# Substitutions in a nanobody against a gammaproteobacterial sulfurtransferase

The target was a sulfurtransferase from Gammaproteobacteria, or possibly one domain of it: MEEDWSREIAERRARHRGIELQDGHWEVIRFLRQYYSAYGPVTHARELTRALESRFADRGGSRYLYRLFPHGPVVEGCHIAGLAPPAGSRNSSFGSVM

The starting binder was a nanobody (VHH): QVQLQESGGGLVQPGGSLRLSCAASGDTDSIDIVGWYRQAPGHQRELVAVKFRSGVKIYTESVKGRFTISRDNARKMVYLQMNSLKPEDTAVYYCNAVILSTEPDSFKPDIYWGQGTQVTVSS

Predicted structure:
Amino acid sequence: MEEDWSREIAERRARHRGIELQDGHWEVIRFLRQYYSAYGPVTHARELTRALESRFADRGGSRYLYRLFPHGPVVEGCHIAGLAPPAGSRNSSFGSVM
Amino acid sequence: QVQLQESGGGLVQPGGSLRLSCAASGDTDSIDIVGWYRQAPGHQRELVAVKFRSGVKIYTESVKGRFTISRDNARKMVYLQMNSLKPEDTAVYYCNAVILSTEPDSFKPDIYWGQGTQVTVSS
Repeated sequence: MEEDWSREIAERRARHRGIELQDGHWEVIRFLRQYYSAYGPVTHARELTRALESRFADRGGSRYLYRLFPHGPVVEGCHIAGLAPPAGSRNSSFGSVM
Repeated sequence: QVQLQESGGGLVQPGGSLRLSCAASGDTDSIDIVGWYRQAPGHQRELVAVKFRSGVKIYTESVKGRFTISRDNARKMVYLQMNSLKPEDTAVYYCNAVILSTEPDSFKPDIYWGQGTQVTVSS
């Protein structure tokens, strides 16, 4: 259920990690939430990473995504977007960097 | 709005091939992701393949190396080439299209489905 998540919650989560959400961050958050809405539970970090890099290839792909989310666009992006990160990506306190 | 109509299903022997077609009409230039899903009796609908606007393709593990998704934007067609078919591939196959919302406060995509086409792999 997405009703527990909001823009204000995302901004709070981002500030806790030292990120001020700008338009580029919101593009990633919207992509992630729509991806999860369309495809349901994401079981492999590799697939989500490929989808993200594909969507943002025109902005620089992986390099751009890590500029936005320095601790990993998948793990950090999902946390800020209110989504459970893919299995394997959450097995460590320093999480997979994807 | 997008309308999708599948064709090309049928009965085929194990090891055979089929090519599924999906004709798209309406606002097809806005489609960000095309895909194929399948549903076997007694099972939930499962993802088979997706193709992003960028050209990146993602397949479920059981069909990798055997199935190929493609899209012809000029003809407004989506295809699924299915080779080396197995009885486990027997299902109704659905064409799918996703338009990602660009509205700043919308986090849900528009999702469109075809009616389905039956594929039966049997001796």

Numbering runs sequentially along each chain and follows no antibody scheme. Target residues are labelled as such, and all others belong to the nanobody.

The site was largely helical. At the start, I33 in CDR1, V50 in CDR2 and the framework residues Y37 and L47 gathered around target Y39. CDR2 also reached target Y35, E47, R50, A51 and S54, while CDR3 lay along the target helix from R30 to A38.

All structures and changes in binding described here came from computation, not experiment. Each step was compared with the baseline, the best design up to that point.

## Step 1: V98->A

V98->A in CDR3 improved the modelled interface. Valine had rested on target A38, whereas alanine met target Y39. Y37 gained a hydrogen bond to the backbone of target A38, F52 reached target F31, and V56 shifted from target S54 to target A51. K64 also ceased to sit near the like charge of target R46. The smaller side chain may have let the whole nanobody settle more snugly. A98 entered the baseline.

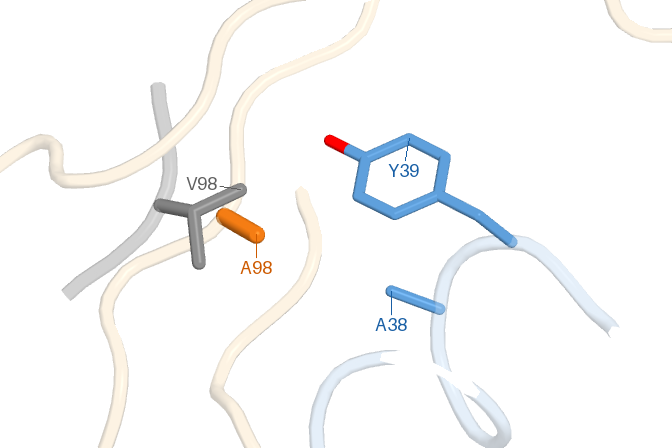
V98->A beside target A38 and Y39, with the old side chain gray, the new one orange and target residues blue. Throughout, dashed lines are the polar contacts of just the one model drawn; the description keeps to bonds found in a majority of the models.

## Step 2: I58->K

Predicted binding was greatly reduced by I58->K in CDR2. Isoleucine had lain against target T43 and E47. Lysine might seem a natural partner for that glutamate, but the variant could not be placed reliably. The loss of a compact hydrophobic surface was a plausible cause, and I58 stayed.

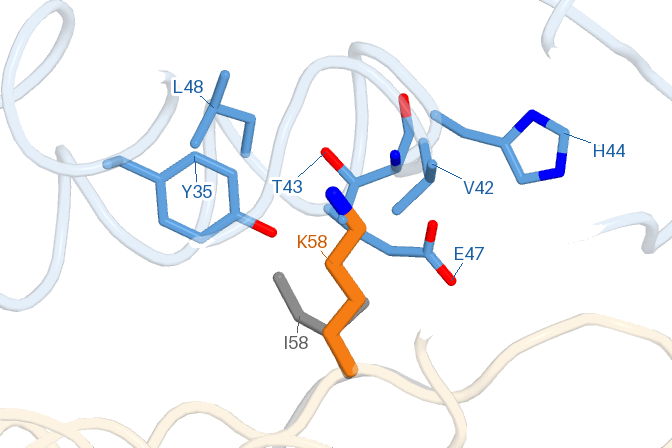
I58->K laid onto the baseline pose, near target T43, H44 and E47.

## Step 3: V34->T/E103->A

With V34->T/E103->A, predicted binding was essentially unchanged. Position 34 in CDR1 only grazed target Y39, and position 103 in CDR3 only grazed target R30, both before and after. Neither side chain seemed to contribute much, and the pair was not kept.

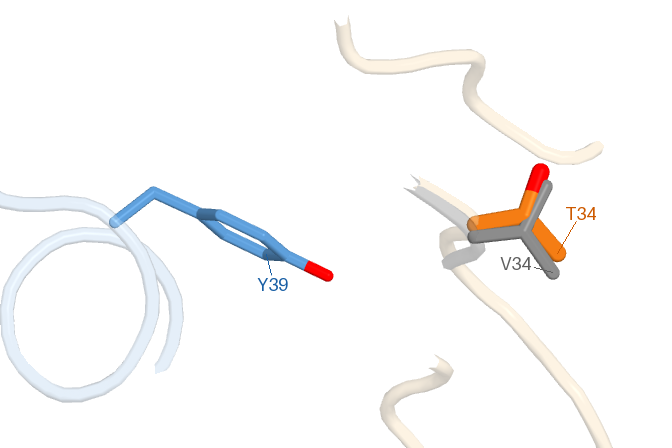
V34->T beside target Y39.

## Step 4: P109->D

The modelled interface deteriorated sharply with P109->D in CDR3. Proline had sat against target Q34 and S37, and no dependable pose emerged with aspartate. Proline offers a nonpolar ring and restricts the backbone, so the substitution may have cost both packing and loop shape. The baseline kept P109.

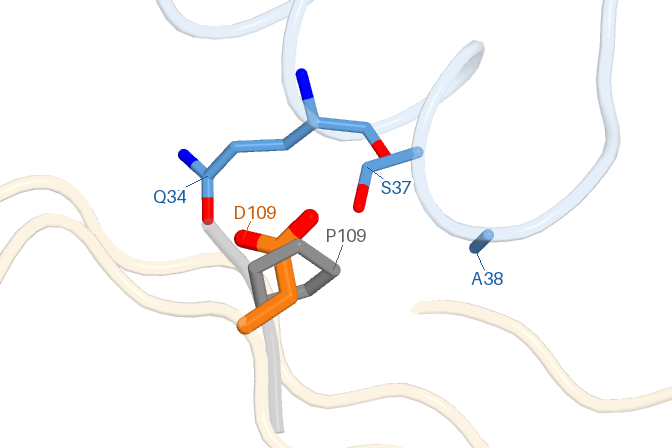
P109->D laid onto the baseline pose, with target Q34, S37 and A38.

## Step 5: S101->D

S101->D in CDR3 strongly reduced predicted binding and was dropped. The backbone hydrogen bond to target Q34 survived, and S106 added another to that residue. K64 came close to target R46 again, which could be repulsive, but the contacts did not explain so large a loss.

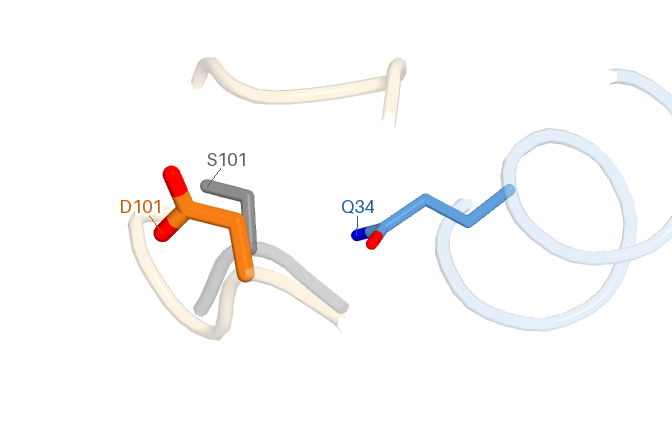
S101->D beside target Q34.

## Step 6: I33->S/S101->V

Under I33->S/S101->V, the modelled interface deteriorated greatly. S33 still touched target Y39 and formed a hydrogen bond with it, while V101 retained the backbone bond to target Q34. F52 and S106 gained contacts too. However, N96 in CDR3 lost both its hydrogen bond and its packing with target Y39, and V56 left target A51. Rearrangement around the tyrosine may have been costly, although neither substitution could be blamed alone. Both were discarded.

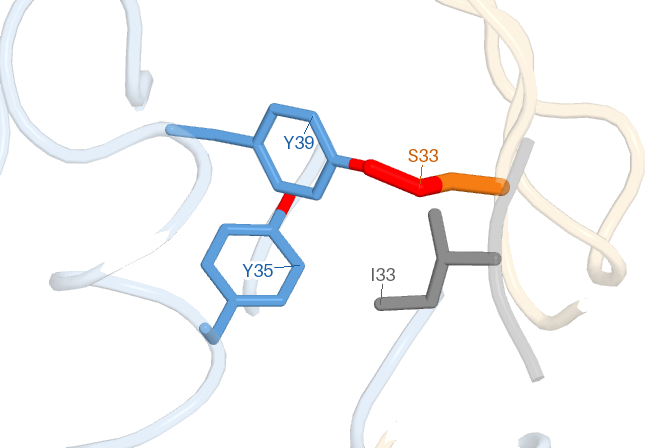
I33->S with target Y35 and Y39.

## Step 7: V56->G

Predicted binding was reduced by V56->G in CDR2. Valine had covered target A51, and glycine instead made a backbone hydrogen bond to target S54. That bond apparently did not repay the lost nonpolar contact or the added flexibility, so V56 remained.

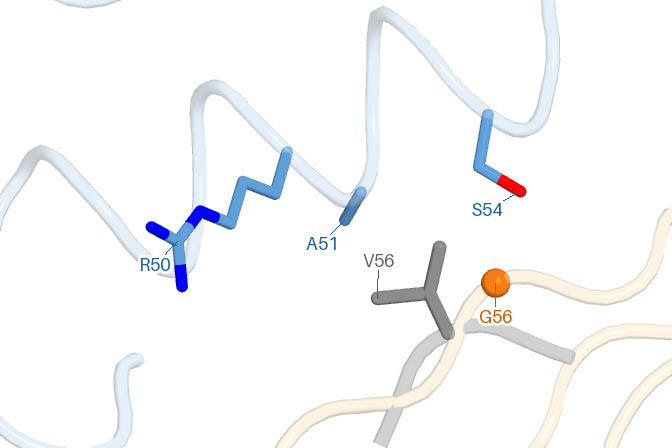
V56->G with target R50, A51 and S54.

## Step 8: L100->F

L100->F in CDR3 made the modelled interface deteriorate severely. Phenylalanine kept leucine's contacts with target F31 and Q34 and added target Y35. Meanwhile, N96 lost its hold on target Y39, and V56 parted from target A51. The larger ring may have made room for itself at the expense of contacts elsewhere. Leucine was retained.

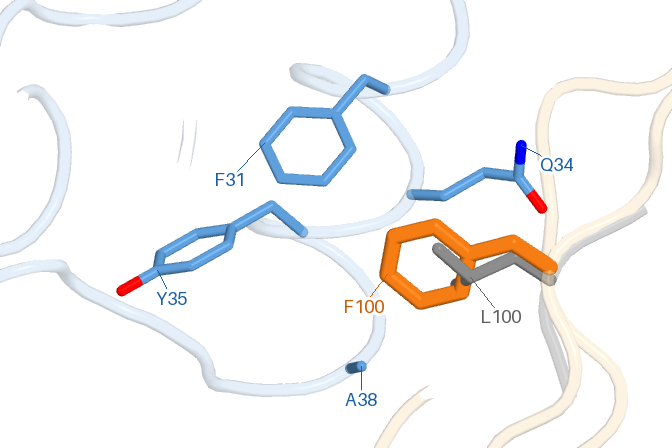
L100->F among target F31, Q34, Y35 and A38.

## Step 9: F52->V

With F52->V in CDR2, predicted binding was reduced. The aromatic ring had spanned target F31, Y35 and A51, whereas valine made no lasting contact. I58 picked up target Y35, but N96 and A98 no longer leaned on target Y39. Valine was probably too short for this hydrophobic patch, and F52 stayed.

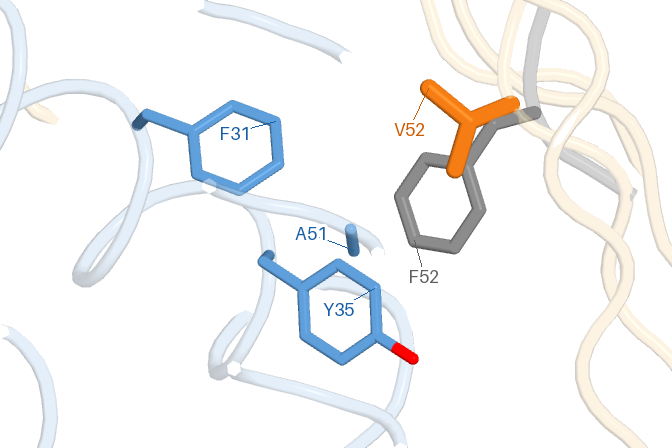
F52->V with target F31, Y35 and A51.

## Step 10: K57->T/I111->V

The modelled interface improved with K57->T/I111->V. In the baseline, K57 in CDR2 had no stable partner, and threonine merely brushed target E47. In CDR3, V111 rested on target A38 as isoleucine had. I33 and Y37 each gained a hydrogen bond with target Y39 involving backbone atoms, which suggested closer seating around it. This step alone could not separate the substitutions, and both were carried forward.

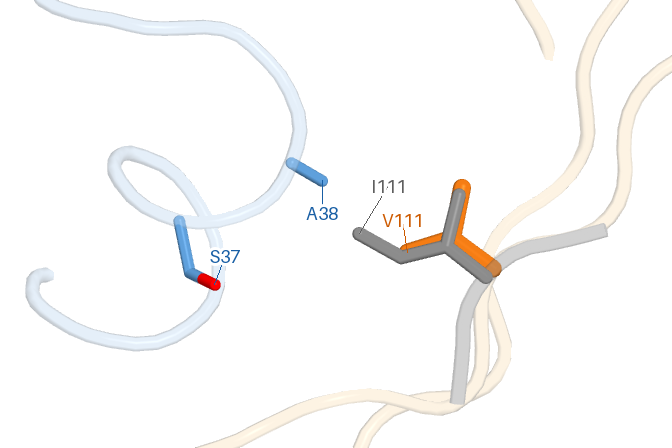
I111->V beside target S37 and A38.

## Step 11: K108->L

K108->L in CDR3 left predicted binding about the same. Lysine had skimmed target Q34, and leucine skimmed target Q34 and S37. A hydrogen bond appeared between nanobody S54 and target S54 without evident benefit. Position 108 seemed too peripheral to reward a hydrophobic side chain, and the baseline stood.

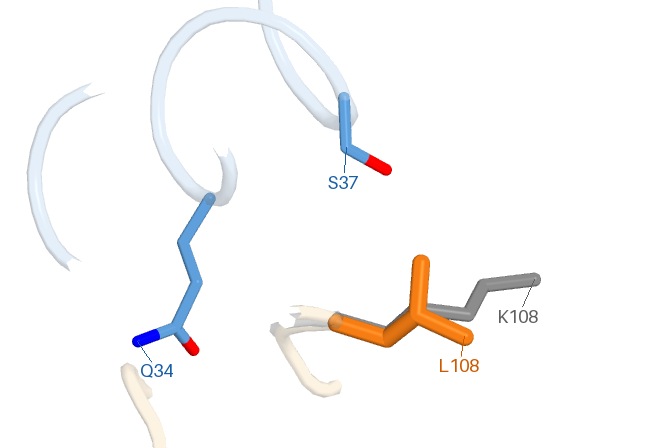
K108->L near target Q34 and S37.

## Step 12: E103->A

Predicted binding was practically unchanged by E103->A alone. Like glutamate, alanine had only glancing contact with target R30. In agreement with step 3, the opposite charges did not appear to form a useful pair. The substitution was not adopted.

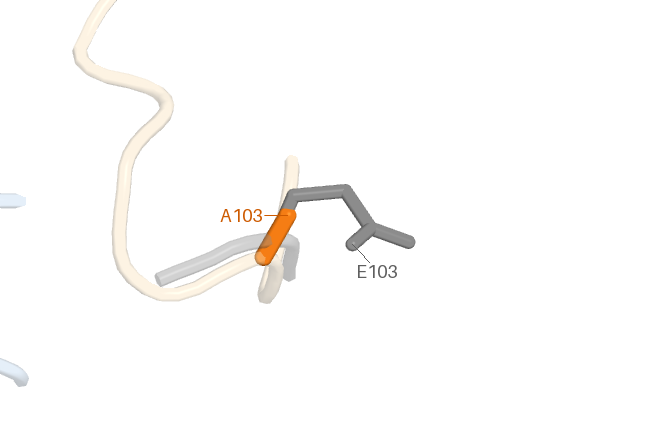
E103->A, with no target residue close enough to be drawn.

## Step 13: F52->Y/P109->Q

F52->Y/P109->Q greatly reduced predicted binding. F52 had contacted target F31, Y35 and A51, and P109 had contacted target Q34 and S37, but the variant's placement was too uncertain to assign new contacts. Step 4 made the loss of proline a reasonable suspect, though tyrosine's added hydroxyl could also have mattered. Neither was kept.

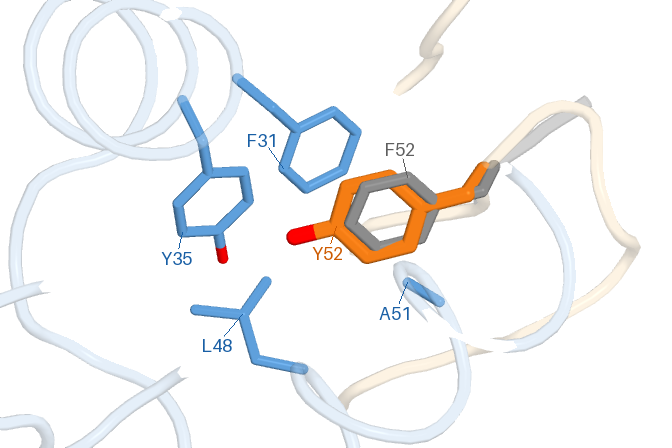
F52->Y laid onto the baseline pose, among target F31, Y35, L48 and A51.

## Step 14: S54->G

Predicted binding was improved by S54->G in CDR2. Both serine and glycine made only faint contact with target S54. The differences lay elsewhere: F52 now reached target L48, while Y37 lost its hydrogen bond to the backbone of target Y39. Glycine allows backbone angles that other residues resist, which may have helped the loop seat F52 more deeply. G54 joined the baseline.

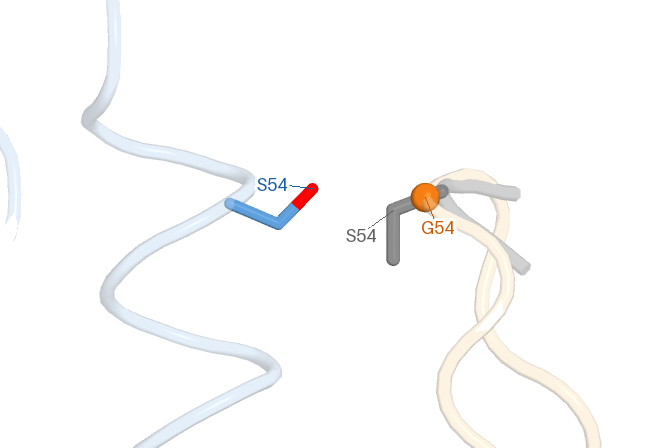
Nanobody S54->G beside target S54.

## Step 15: V56->Y/D105->N

The modelled interface deteriorated steeply after V56->Y/D105->N. Tyrosine lay against target E47, R50 and A51, just as valine had. In CDR3, N105 turned a marginal contact with target R7 into a hydrogen bond, and F107 also reached that arginine. F52, however, lost target L48. Extra bulk at position 56 may have disturbed CDR2, but the substitutions were not tried separately, and both were dropped.

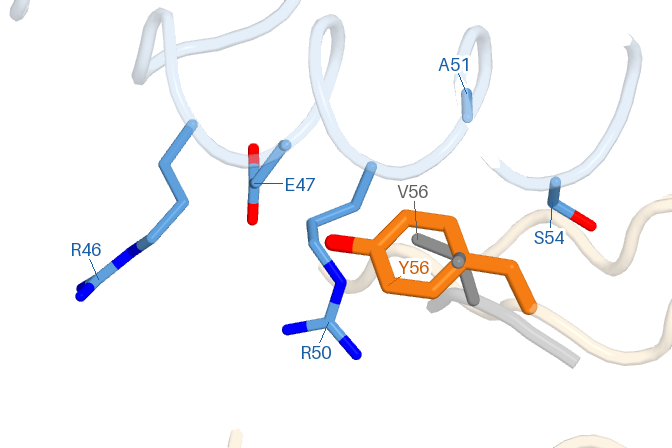
V56->Y with target E47, R50 and A51.

## Step 16: L100->G

With L100->G, predicted binding was drastically reduced. The side chain that had met target F31 and Q34 was gone, and the model found no reliable arrangement for the complex. Together with step 8, this suggested a space that needed filling but tolerated little extra bulk. L100 stayed.

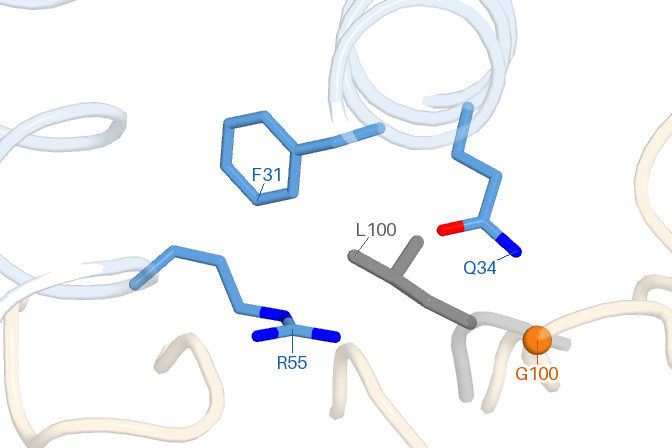
L100->G with target F31, Q34 and R55.

## Step 17: I58->N

I58->N caused a large deterioration of the modelled interface and was set aside. Isoleucine had contacted target H44 and E47 in this baseline, and asparagine kept only the latter. Packing was also lost between F52 and target L48, N96 and target Y39, and P109 and target S37, although R53 gained a backbone hydrogen bond to target S54. As with lysine, a polar side chain seemed a poor replacement for isoleucine's hydrophobic surface.

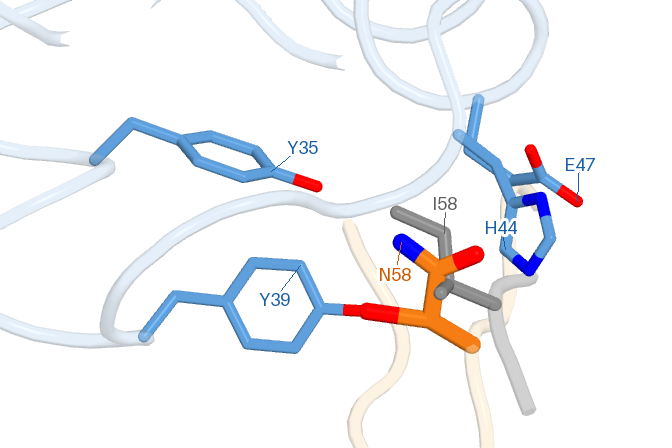
I58->N among target Y35, Y39, H44 and E47.

## Step 18: G54->A/L100->I

Predicted binding was heavily reduced by G54->A/L100->I. Alanine, like glycine, hardly reached target S54. Isoleucine kept target Q34 but lost target F31, perhaps because it branches closer to the backbone than leucine. Either that loss or reduced backbone freedom at position 54 could have contributed, and neither substitution was retained.

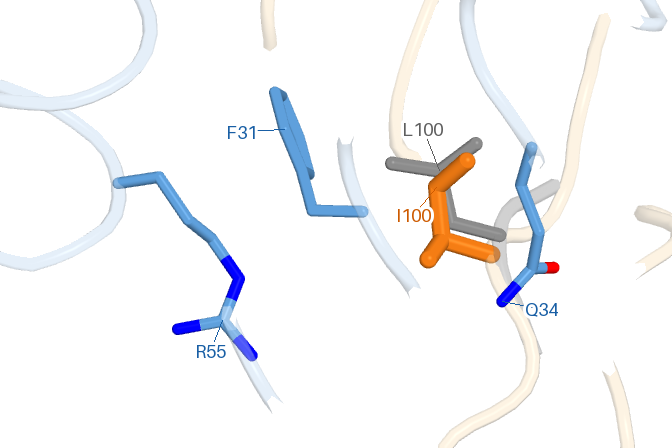
L100->I with target F31, Q34 and R55.

## Step 19: T57->K

The reversion T57->K left predicted binding effectively unchanged, so T57 remained. Both residues only brushed target E47. This indifference suggested that I111->V had supplied the gain in step 10, although the baseline had since acquired G54.

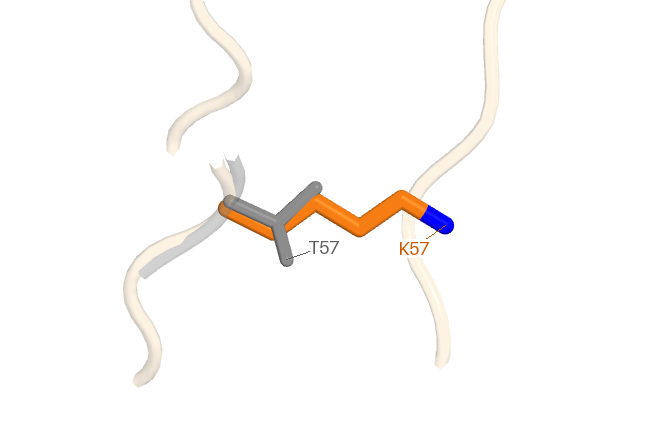
T57->K, with no target residue near enough to be drawn.

## The final design

The best design carried S54->G/K57->T/V98->A/I111->V: QVQLQESGGGLVQPGGSLRLSCAASGDTDSIDIVGWYRQAPGHQRELVAVKFRGGVTIYTESVKGRFTISRDNARKMVYLQMNSLKPEDTAVYYCNAAILSTEPDSFKPDVYWGQGTQVTVSS

Its predicted binding was greatly improved over the start, and its interface was modelled with confidence. Every retained substitution made a side chain smaller, which may have let the existing large contact residues fit better.

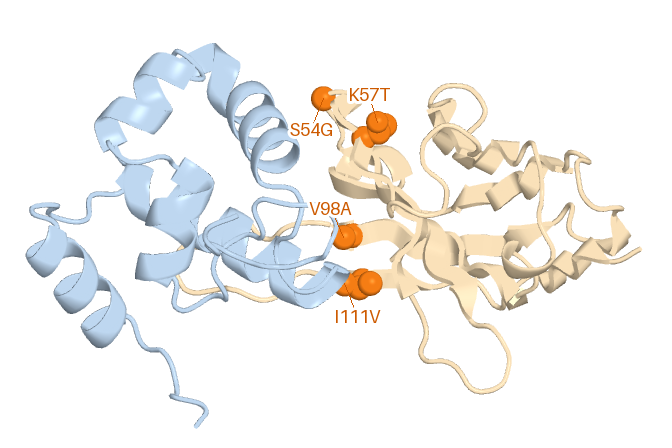
The final complex, with the target pale blue, the nanobody pale orange and side chains that differ from the start as orange spheres.

## What this target wants from a binder

The predictions favored well-fitted hydrophobic side chains against the target's helices. In CDR2, that meant phenylalanine at 52 on target F31, Y35, L48 and A51, valine at 56 on target E47, R50 and A51, and isoleucine at 58 on target H44 and E47. In CDR3, it meant leucine at 100 on target F31 and Q34, and proline at 109 on target Q34 and S37.

Target Y39 was enclosed by I33, Y37, V50, N96 and A98, with N96 supplying a hydrogen bond. F107 covered target W5, W26, R30 and R33, although it was never varied. Around these contacts, the predictions favored small residues: glycine at 54, alanine at 98 and probably valine at 111. Positions 34, 57, 103 and 108 tolerated the substitutions tried.

The predictions argued against polar or charged residues at 58, shrinking 52 or 56, replacing L100 or P109, and placing aspartate at 101. They also gave little reason to pursue a new hydrogen bond or a nearby opposite charge at the cost of existing packing.